Client: How does a nanobody grip a site that mixes exposed strand backbone, acidic side chains and patches of proline and aromatic rings? The target is the energy transducer TonB from Vibrio.

Target sequence: SQGGGAQLAGSGGPTPLATFQPQMPRKAAKAGIEKGVVLLEFTVNARGAVGDIKVLKEQPRRLGLGRAARKTVSKWIFKPKLVDGKPVSSRLSQEIEFSTN

Starting nanobody: QVQLQESGGGLVQAGGSLRLSCAASGRTFSINGIGWFRQAPGKEREFVTAINRPGNLRNYADSVKGRFTISRDNAKNTAYLQMNSLKPEDTAVYYCAGSHRPASGDASTYDYWGQGTQVTVSS

A model of the two together, with the target as the first chain:
Amino acid sequence: SQGGGAQLAGSGGPTPLATFQPQMPRKAAKAGIEKGVVLLEFTVNARGAVGDIKVLKEQPRRLGLGRAARKTVSKWIFKPKLVDGKPVSSRLSQEIEFSTN
Amino acid sequence: QVQLQESGGGLVQAGGSLRLSCAASGRTFSINGIGWFRQAPGKEREFVTAINRPGNLRNYADSVKGRFTISRDNAKNTAYLQMNSLKPEDTAVYYCAGSHRPASGDASTYDYWGQGTQVTVSS
Repeated sequence: SQGGGAQLAGSGGPTPLATFQPQMPRKAAKAGIEKGVVLLEFTVNARGAVGDIKVLKEQPRRLGLGRAARKTVSKWIFKPKLVDGKPVSSRLSQEIEFSTN
Repeated sequence: QVQLQESGGGLVQAGGSLRLSCAASGRTFSINGIGWFRQAPGKEREFVTAINRPGNLRNYADSVKGRFTISRDNAKNTAYLQMNSLKPEDTAVYYCAGSHRPASGDASTYDYWGQGTQVTVSS
């Protein structure tokens, strides 16, 4: 229980391989928004690609944050979750914070 | 050579809140991803939440999303786990973990682990 847990392989969700931060949308920046938050849920398939993206929360709304977050996450790549050494699809919740600074 | 130390655990009534801290010392500039994991007696360690170095990408296990919030203060080399609306099912030893790699829900990708702090939620 102390140190690294080596109980079984694949003890968590998917591992990010290529992820990057979103840019604040122009519409939000023009509206004077300094900070925004989007909560997403999406599938990482057995090949590590992202699909089936749902925007669960978006604050503020209707300023392009959800769209920007979806576009960003759709390009991310993961090492997929492993079950008994085999890659499987899984769901991941991701909160993304946008900031002008 | 990074050392991690959790604090803030304790006994709390169901519905209550606790804030855990994970203080890092040593070569902390090499820490990118920080994660929290937990292990209840007789159960496998499970992922709770993780945060990237800038702090703007945060993952949560389904069992805690909406109730737990992860943050970090890089100037203080400290990560935090705010736990609200606690349930007896949240009772576990909570471990902070740090990685040279991006934040992940896979415990095997973490290079450094704290000793753990006990959280007990009574009904």

Consultant: It has to match hydrogen bonds, charge and shape together. Every structure and binding change here is computed, with nothing measured in a lab. Numbering runs sequentially along each chain, without an antibody scheme.

In the starting model, the binder's CDR2 loop lies along a target strand. Binder N56 and R58 pair their backbones with target E97 and E95, and R58 forms salt bridges with both. Binder L57 rests against target W76 and I96, while P102 in CDR3 meets target P16.

Client: What happens with N to R at position 56 and S to N at position 104?

Consultant: The pair is predicted to impair binding. Binder N56 sits against target Q21 and E97, while S104 in CDR3 only grazes target P14 to P16. The variant cannot be placed reliably, so its contacts are unknown. A long arginine might disturb the strand pairing, but either swap could be responsible.

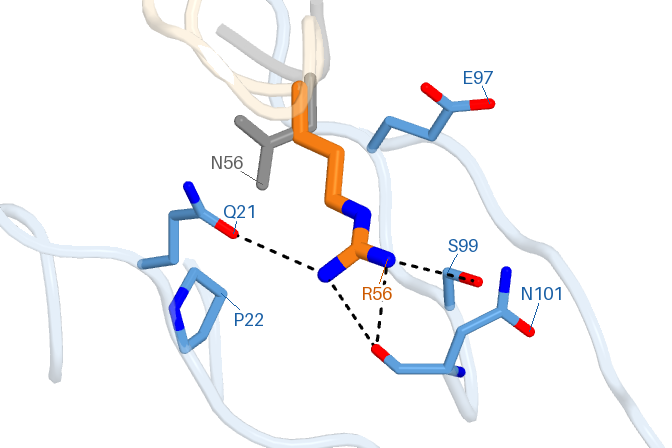
N to R at position 56 near target Q21, P22 and E97, with the old side chain gray, the new one orange and target residues blue. Here and below, any dashes link polar atoms that lie close in one sampled model; the text counts only contacts that most of the models share.

Client: How about R to I at position 58, P to T at position 102 and D to F at position 106?

Consultant: The prediction is impaired binding, with no dependable placement. Isoleucine cannot reproduce the salt bridges from binder R58 to target E95 and E97, which is one plausible cost. The design also replaces the proline touching target P16 and adds bulk at CDR3 position 106, which skims the target's glycine-rich loop.

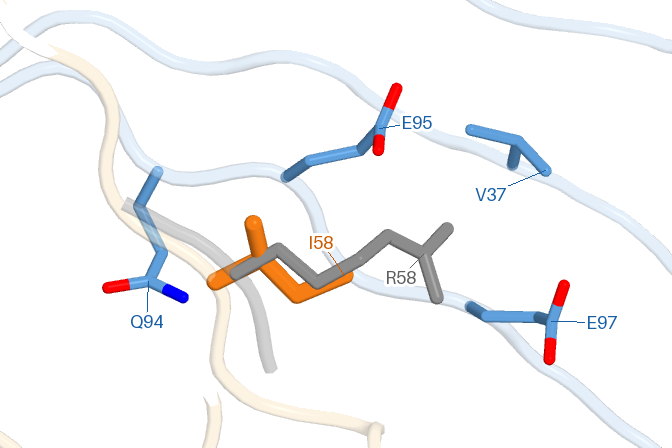
R to I at position 58, overlaid on the earlier pose, with target Q94, E95 and E97.

Client: And P to Y at position 102 alone?

Consultant: That single swap is predicted to impair binding. Binder P102 lies against target P16, and the tyrosine version finds no convincing position. Proline offers a compact nonpolar surface and restricts the backbone, so I infer that CDR3 needs its shape, its stiffness or both.

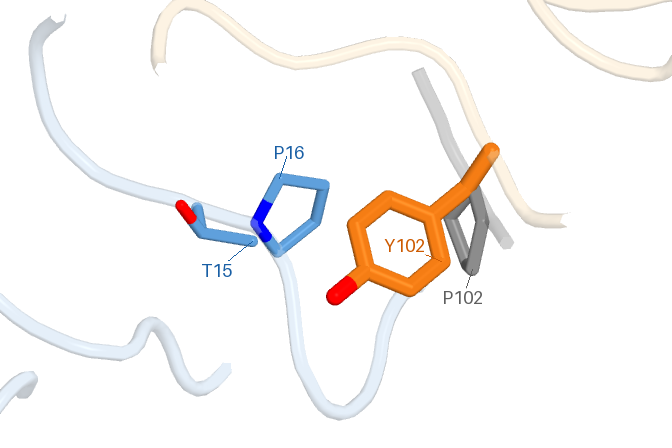
P to Y at position 102 beside target T15 and P16.

Client: What of L to M at position 57, R to H at position 58 and P to E at position 102?

Consultant: Together they are predicted to impair binding, and the complex becomes uncertain. Methionine is more flexible than the leucine against target W76 and I96. Histidine is shorter than arginine and mostly neutral, and glutamate brings charge toward nonpolar target P16. Any of these could hurt.

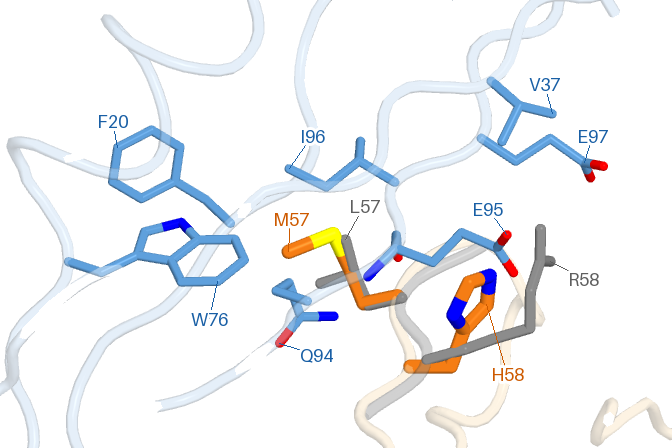
L to M at position 57 and R to H at position 58, overlaid on the earlier pose, with target W76, E95, I96 and E97.

Client: Suppose we take P to I at position 54, R to N at position 58 and S to G at position 104?

Consultant: Binding is predicted to be impaired, and no trustworthy arrangement emerges. Binder P54 touches target Q21, and replacing it may loosen CDR2. Asparagine has no charge for the target's glutamates, while glycine may make CDR3 floppier. Their effects cannot be separated.

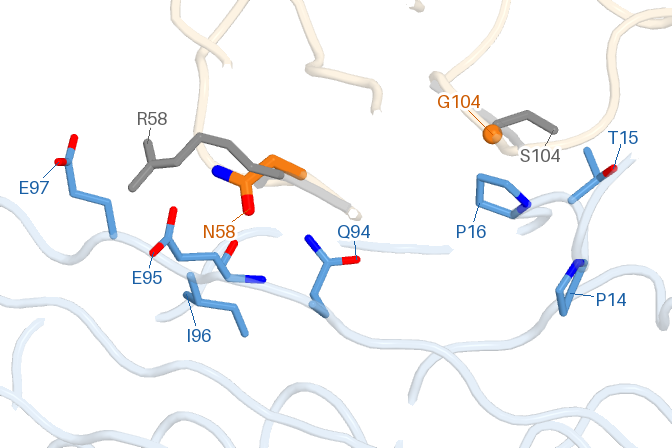
R to N at position 58 and S to G at position 104, overlaid on the earlier pose, with target P14 to P16 and Q94 to E97.

Client: What about R to K at position 53, A to F at position 103 and G to Q at position 105?

Consultant: This design is predicted to improve binding greatly, and it becomes the current lead. Binder A103 only brushes target P16, whereas F103 presses against it; aromatic rings suit proline's nonpolar face. Binder G105 is marginal too, but Q105 contacts target G13, P14 and L92 and makes a backbone hydrogen bond with P14.

Neither residue at binder position 53 holds a lasting contact. Binder N56 loses its packing with target Q21, as does P102 with P16. A better-seated CDR3 is the likely explanation, though no single swap can take the credit.

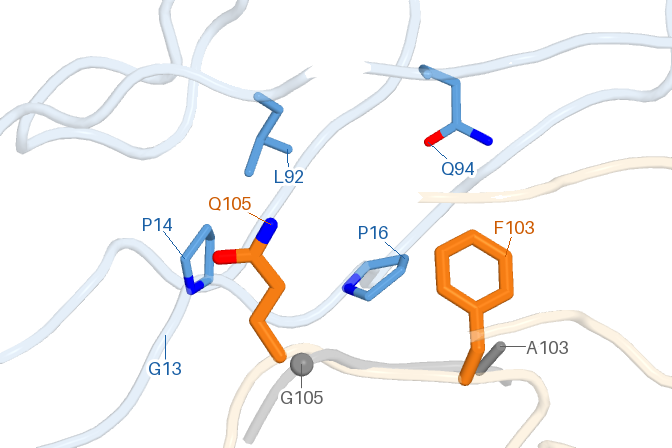
G to Q at position 105 and A to F at position 103 with target G13, P14, P16 and L92.

Client: Building on that, what does D to Y at position 111 do?

Consultant: It is predicted to improve binding, so Y111 joins the current lead. Neither side chain at this CDR3 position stays in touch with the target, so contacts don't explain the gain. Removing a negative charge might affect how the loop sits, but that is conjecture.

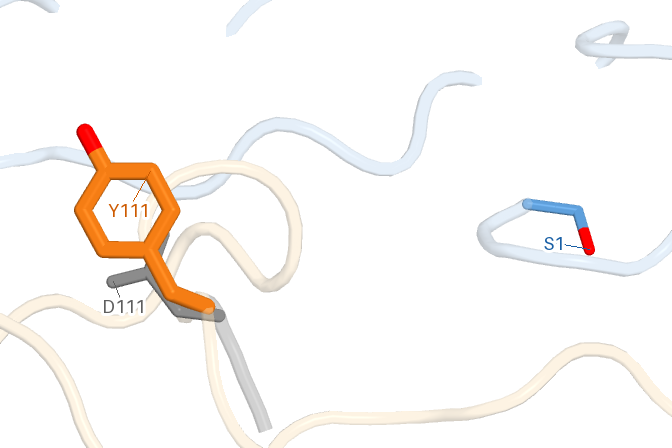
D to Y at position 111, shown with target S1.

Client: And R to V at position 101 with Y to A at position 111?

Consultant: The pair is predicted to improve binding further, and this becomes the current lead. Binder R101 grazes target P16 and L17, V101 grazes T15, and position 111 remains out of contact. Elsewhere, binder F103 gains packing with target Q94, and binder T109 with target T15. Smaller side chains may let CDR3 settle closer. The tyrosine ring appears dispensable, at least alongside V101.

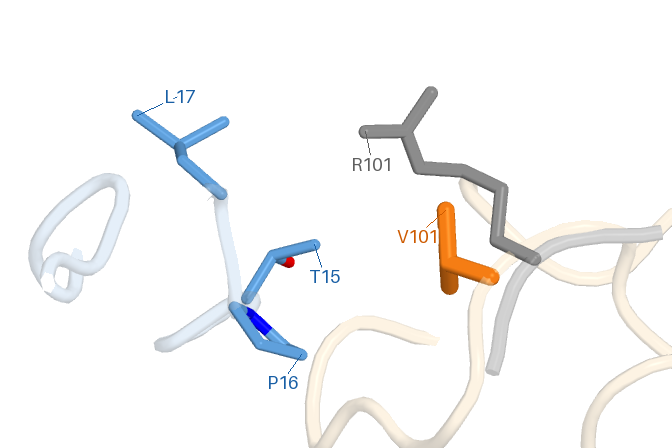
R to V at position 101 near target T15, P16 and L17.

Client: How do F to H at position 103 and D to S at position 106 fare?

Consultant: They are predicted to impair binding sharply. In the current lead, binder F103 nestles among target P16, T19, W76, F78 and Q94. Histidine keeps P16 and T19, even hydrogen bonding to T19, but loses the rest. Binder D106 fits against target G12 and G13, whereas serine only skims that loop.

Binder S104 also lets go of target T15, although binder N56 and V101 gain packing with target Q21 and P16, respectively. I suspect a polar ring suits this largely nonpolar pocket poorly, but the serine may share the blame.

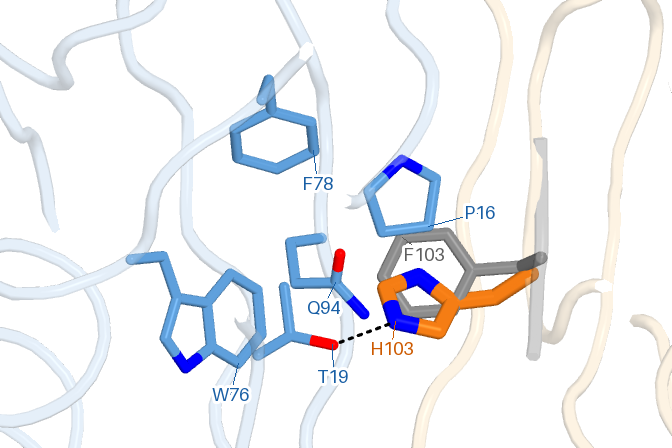
F to H at position 103 among target P16, T19, W76, F78 and Q94.

Client: What about R to E at position 58 and S to D at position 108?

Consultant: A large impairment of binding is predicted, with no reliable docking. Glutamate puts a negative charge where binder R58 meets target E95 and E97, so repulsion is a reasonable inference. Binder S108 in CDR3 has no persistent contact, though an acid there could matter indirectly.

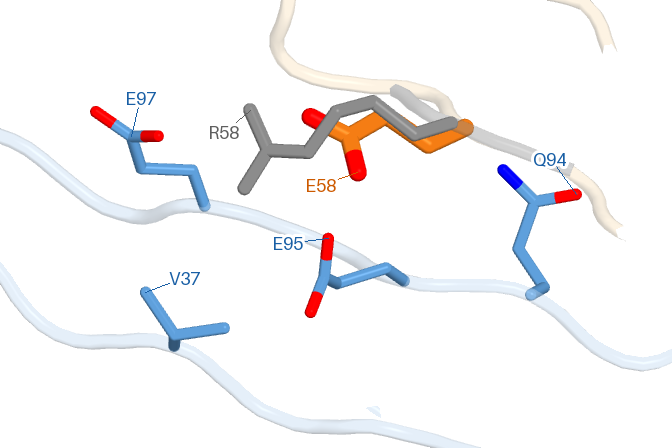
R to E at position 58, overlaid on the earlier pose, with target V37, Q94, E95 and E97.

Client: And N to T at position 56 with R to K at position 58?

Consultant: These are predicted to impair binding severely, leaving the placement unresolved. In the current lead, binder N56 hydrogen bonds to target Q21 and pairs with the E97 backbone. Threonine branches close to the backbone and could alter that fit. Lysine keeps the positive charge but lacks arginine's broad, flat tip, which may be needed to engage both target glutamates.

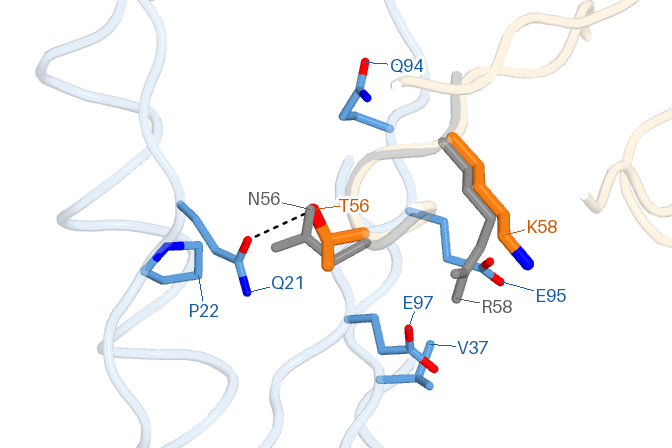
R to K at position 58 and N to T at position 56 with target Q21, E95 and E97.

Client: What comes of N to R at position 56, R to S at position 58 and F to L at position 103?

Consultant: Binding is predicted to be heavily impaired, and the model offers no firm complex. An arginine at binder position 56 does not rescue this combination. Serine is too short and uncharged to copy the R58 salt bridges, and leucine may fill the pocket by target W76 and F78 less well than phenylalanine.

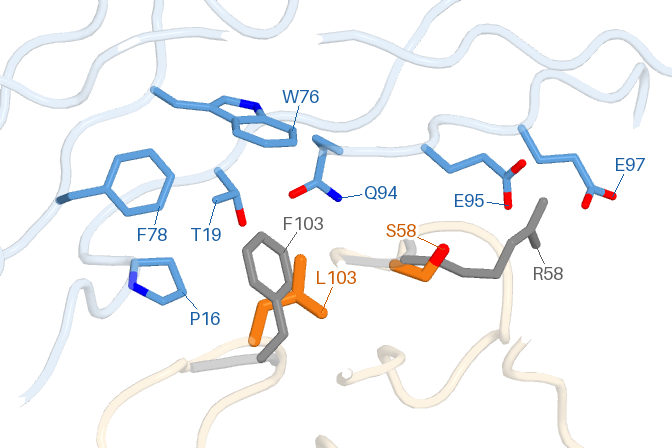
R to S at position 58 and F to L at position 103, overlaid on the earlier pose, with target W76, F78, E95 and E97.

Client: What does L to H at position 57 do by itself?

Consultant: On its own, it is predicted to impair binding greatly. Binder L57 covers the hydrophobic side chains of target W76 and I96, and with histidine the nanobody has no credible placement. A flat, polar ring probably fits poorly there and is costly to bury.

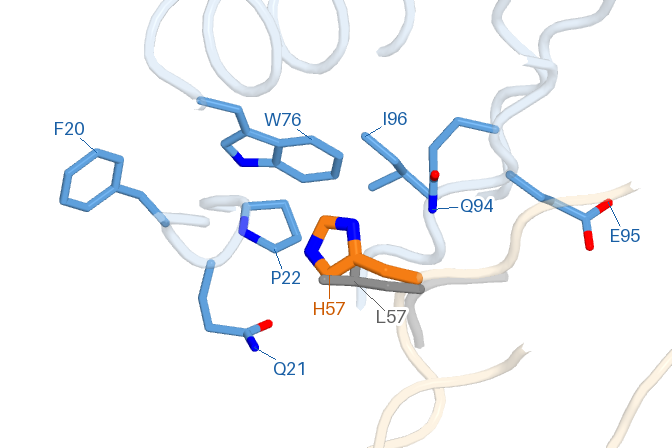
L to H at position 57, overlaid on the earlier pose, with target F20, W76 and I96.

Client: How about F to A at position 103, Q to G at position 105 and A to D at position 111?

Consultant: The set is predicted to impair binding substantially, and the pose becomes doubtful. All three restore starting residues. Alanine cannot fill the pocket that binder F103 occupies, and glycine may loosen the backbone pairing with target P14. The acid also returns at 111. Binder K53 and V101 remain, so they appear insufficient by themselves.

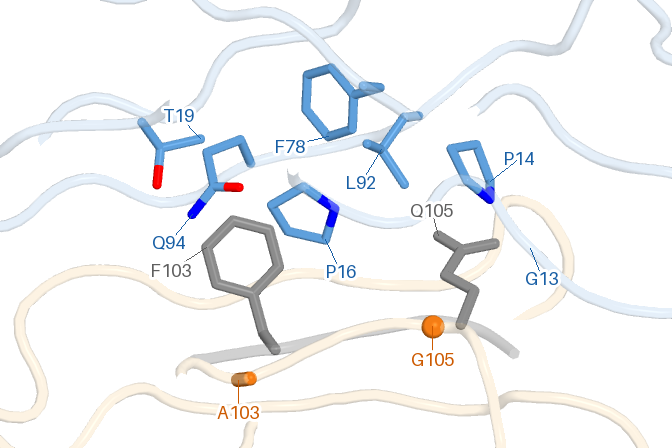
F to A at position 103 and Q to G at position 105 with target P14, P16, T19 and F78.

Client: And S to T at position 104 with D to Y at position 106?

Consultant: The forecast is strongly impaired binding, without a settled arrangement. Binder S104 hydrogen bonds to target T15, and D106 lies against target G12 and G13. Threonine keeps the hydroxyl but adds a methyl group, and tyrosine is far larger than aspartate, so either might crowd this stretch.

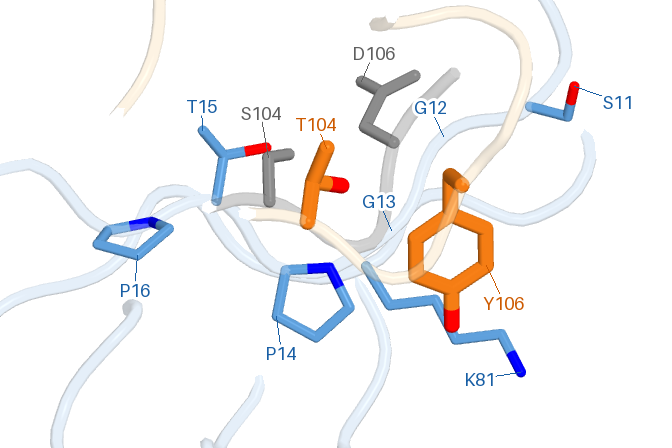
D to Y at position 106 and S to T at position 104 along target S11 to P16.

Client: What if R to E at position 58 accompanies S to T at position 104?

Consultant: That too is predicted to impair binding greatly, with no usable pose. Charge reversal opposite target E95 and E97 is my main suspect. However, both swaps also occur in other impaired designs and neither appears alone, so the threonine near target T15 could contribute.

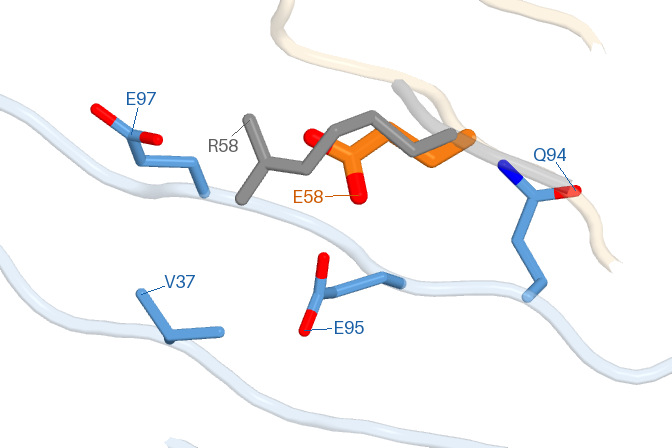
R to E at position 58, overlaid on the earlier pose, beside target Q94, E95 and E97.

Client: What about F to S at position 29, N to T at position 56 and H to T at position 100?

Consultant: Predicted binding is essentially unchanged, and the current lead stays. Binder positions 29 in CDR1 and 100 in CDR3 have no consistent target contact before or after. Binder T56 preserves the hydrogen bond to target Q21 and the pairing with E97. Binder E44, L57 and V101 gain packing with target L8, Q21 and P16, respectively, without net benefit. Since threonine is tolerated here, lysine at 58 is the likelier cause of their earlier joint loss.

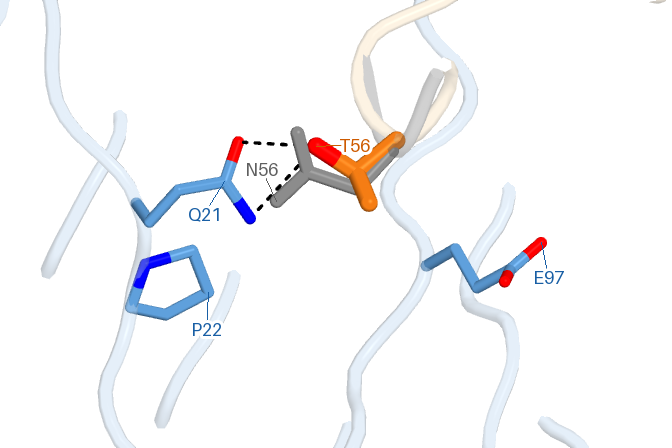
N to T at position 56 with target Q21, P22 and E97.

Client: And L to R at position 57, R to F at position 58 and S to G at position 108?

Consultant: They are predicted to impair binding drastically, and no reliable complex results. Arginine brings charge to where binder L57 meets target W76 and I96, while phenylalanine cannot form salt bridges with target E95 and E97. Both seem mismatched to their surroundings. Glycine's effect at the noncontacting position 108 is unknown.

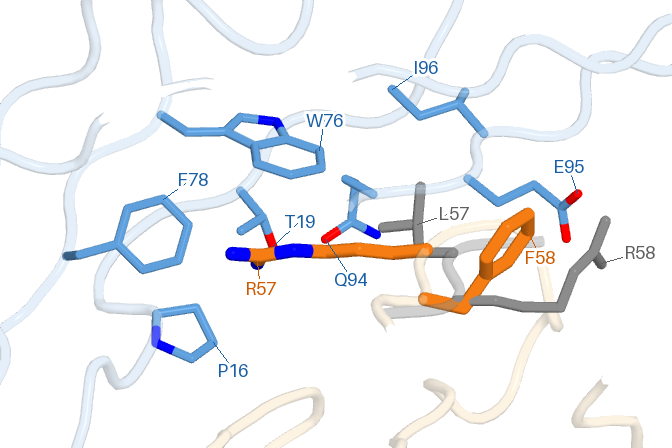
L to R at position 57 and R to F at position 58, overlaid on the earlier pose, with target W76, E95 and I96.

Client: Which design comes out best overall?

Consultant: The one carrying K53, V101, F103, Q105 and A111. It is predicted to bind far better than the start, with a confidently modelled interface.

Final nanobody: QVQLQESGGGLVQAGGSLRLSCAASGRTFSINGIGWFRQAPGKEREFVTAINKPGNLRNYADSVKGRFTISRDNAKNTAYLQMNSLKPEDTAVYYCAGSHVPFSQDASTYAYWGQGTQVTVSS

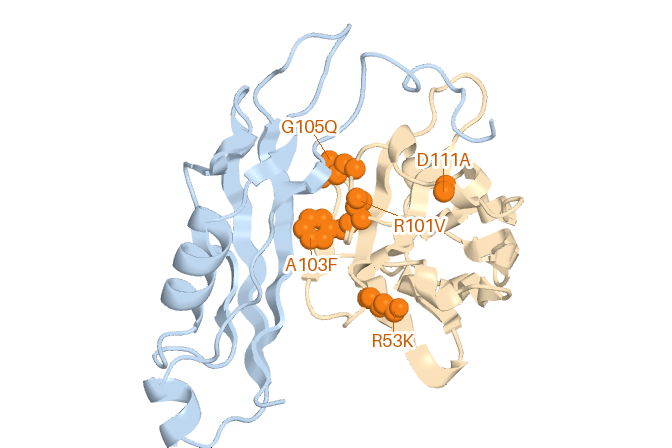
The whole final complex, with the target pale blue, the binder pale orange and side chains that differ from the start as orange spheres.

Client: So what does this target want from a binder?

Consultant: The predictions favor backbone pairing along target S93 to E97, with hydrophobic L57 against target W76 and I96 and R58 facing target E95 and E97. Every design replacing R58 fares worse, though each includes other swaps. Binder position 56 accepts a small polar residue, N or T. In the framework, Y60 extends the pairing and K65 forms a salt bridge with target E41.

In CDR3, they favor P102 against target P16 and F103 in the pocket lined by target P16, T19, W76 and F78. Binder S104, Q105 and D106 then follow target T15 back to G12, though their individual contributions are unresolved. Small, uncharged residues suit binder positions 101 and 111.

The predictions argue against histidine at 57 and tyrosine at 102, each harmful alone. More tentatively, avoid replacing arginine at 58, putting a polar or smaller side chain at 103, or adding bulk at 104 and 106.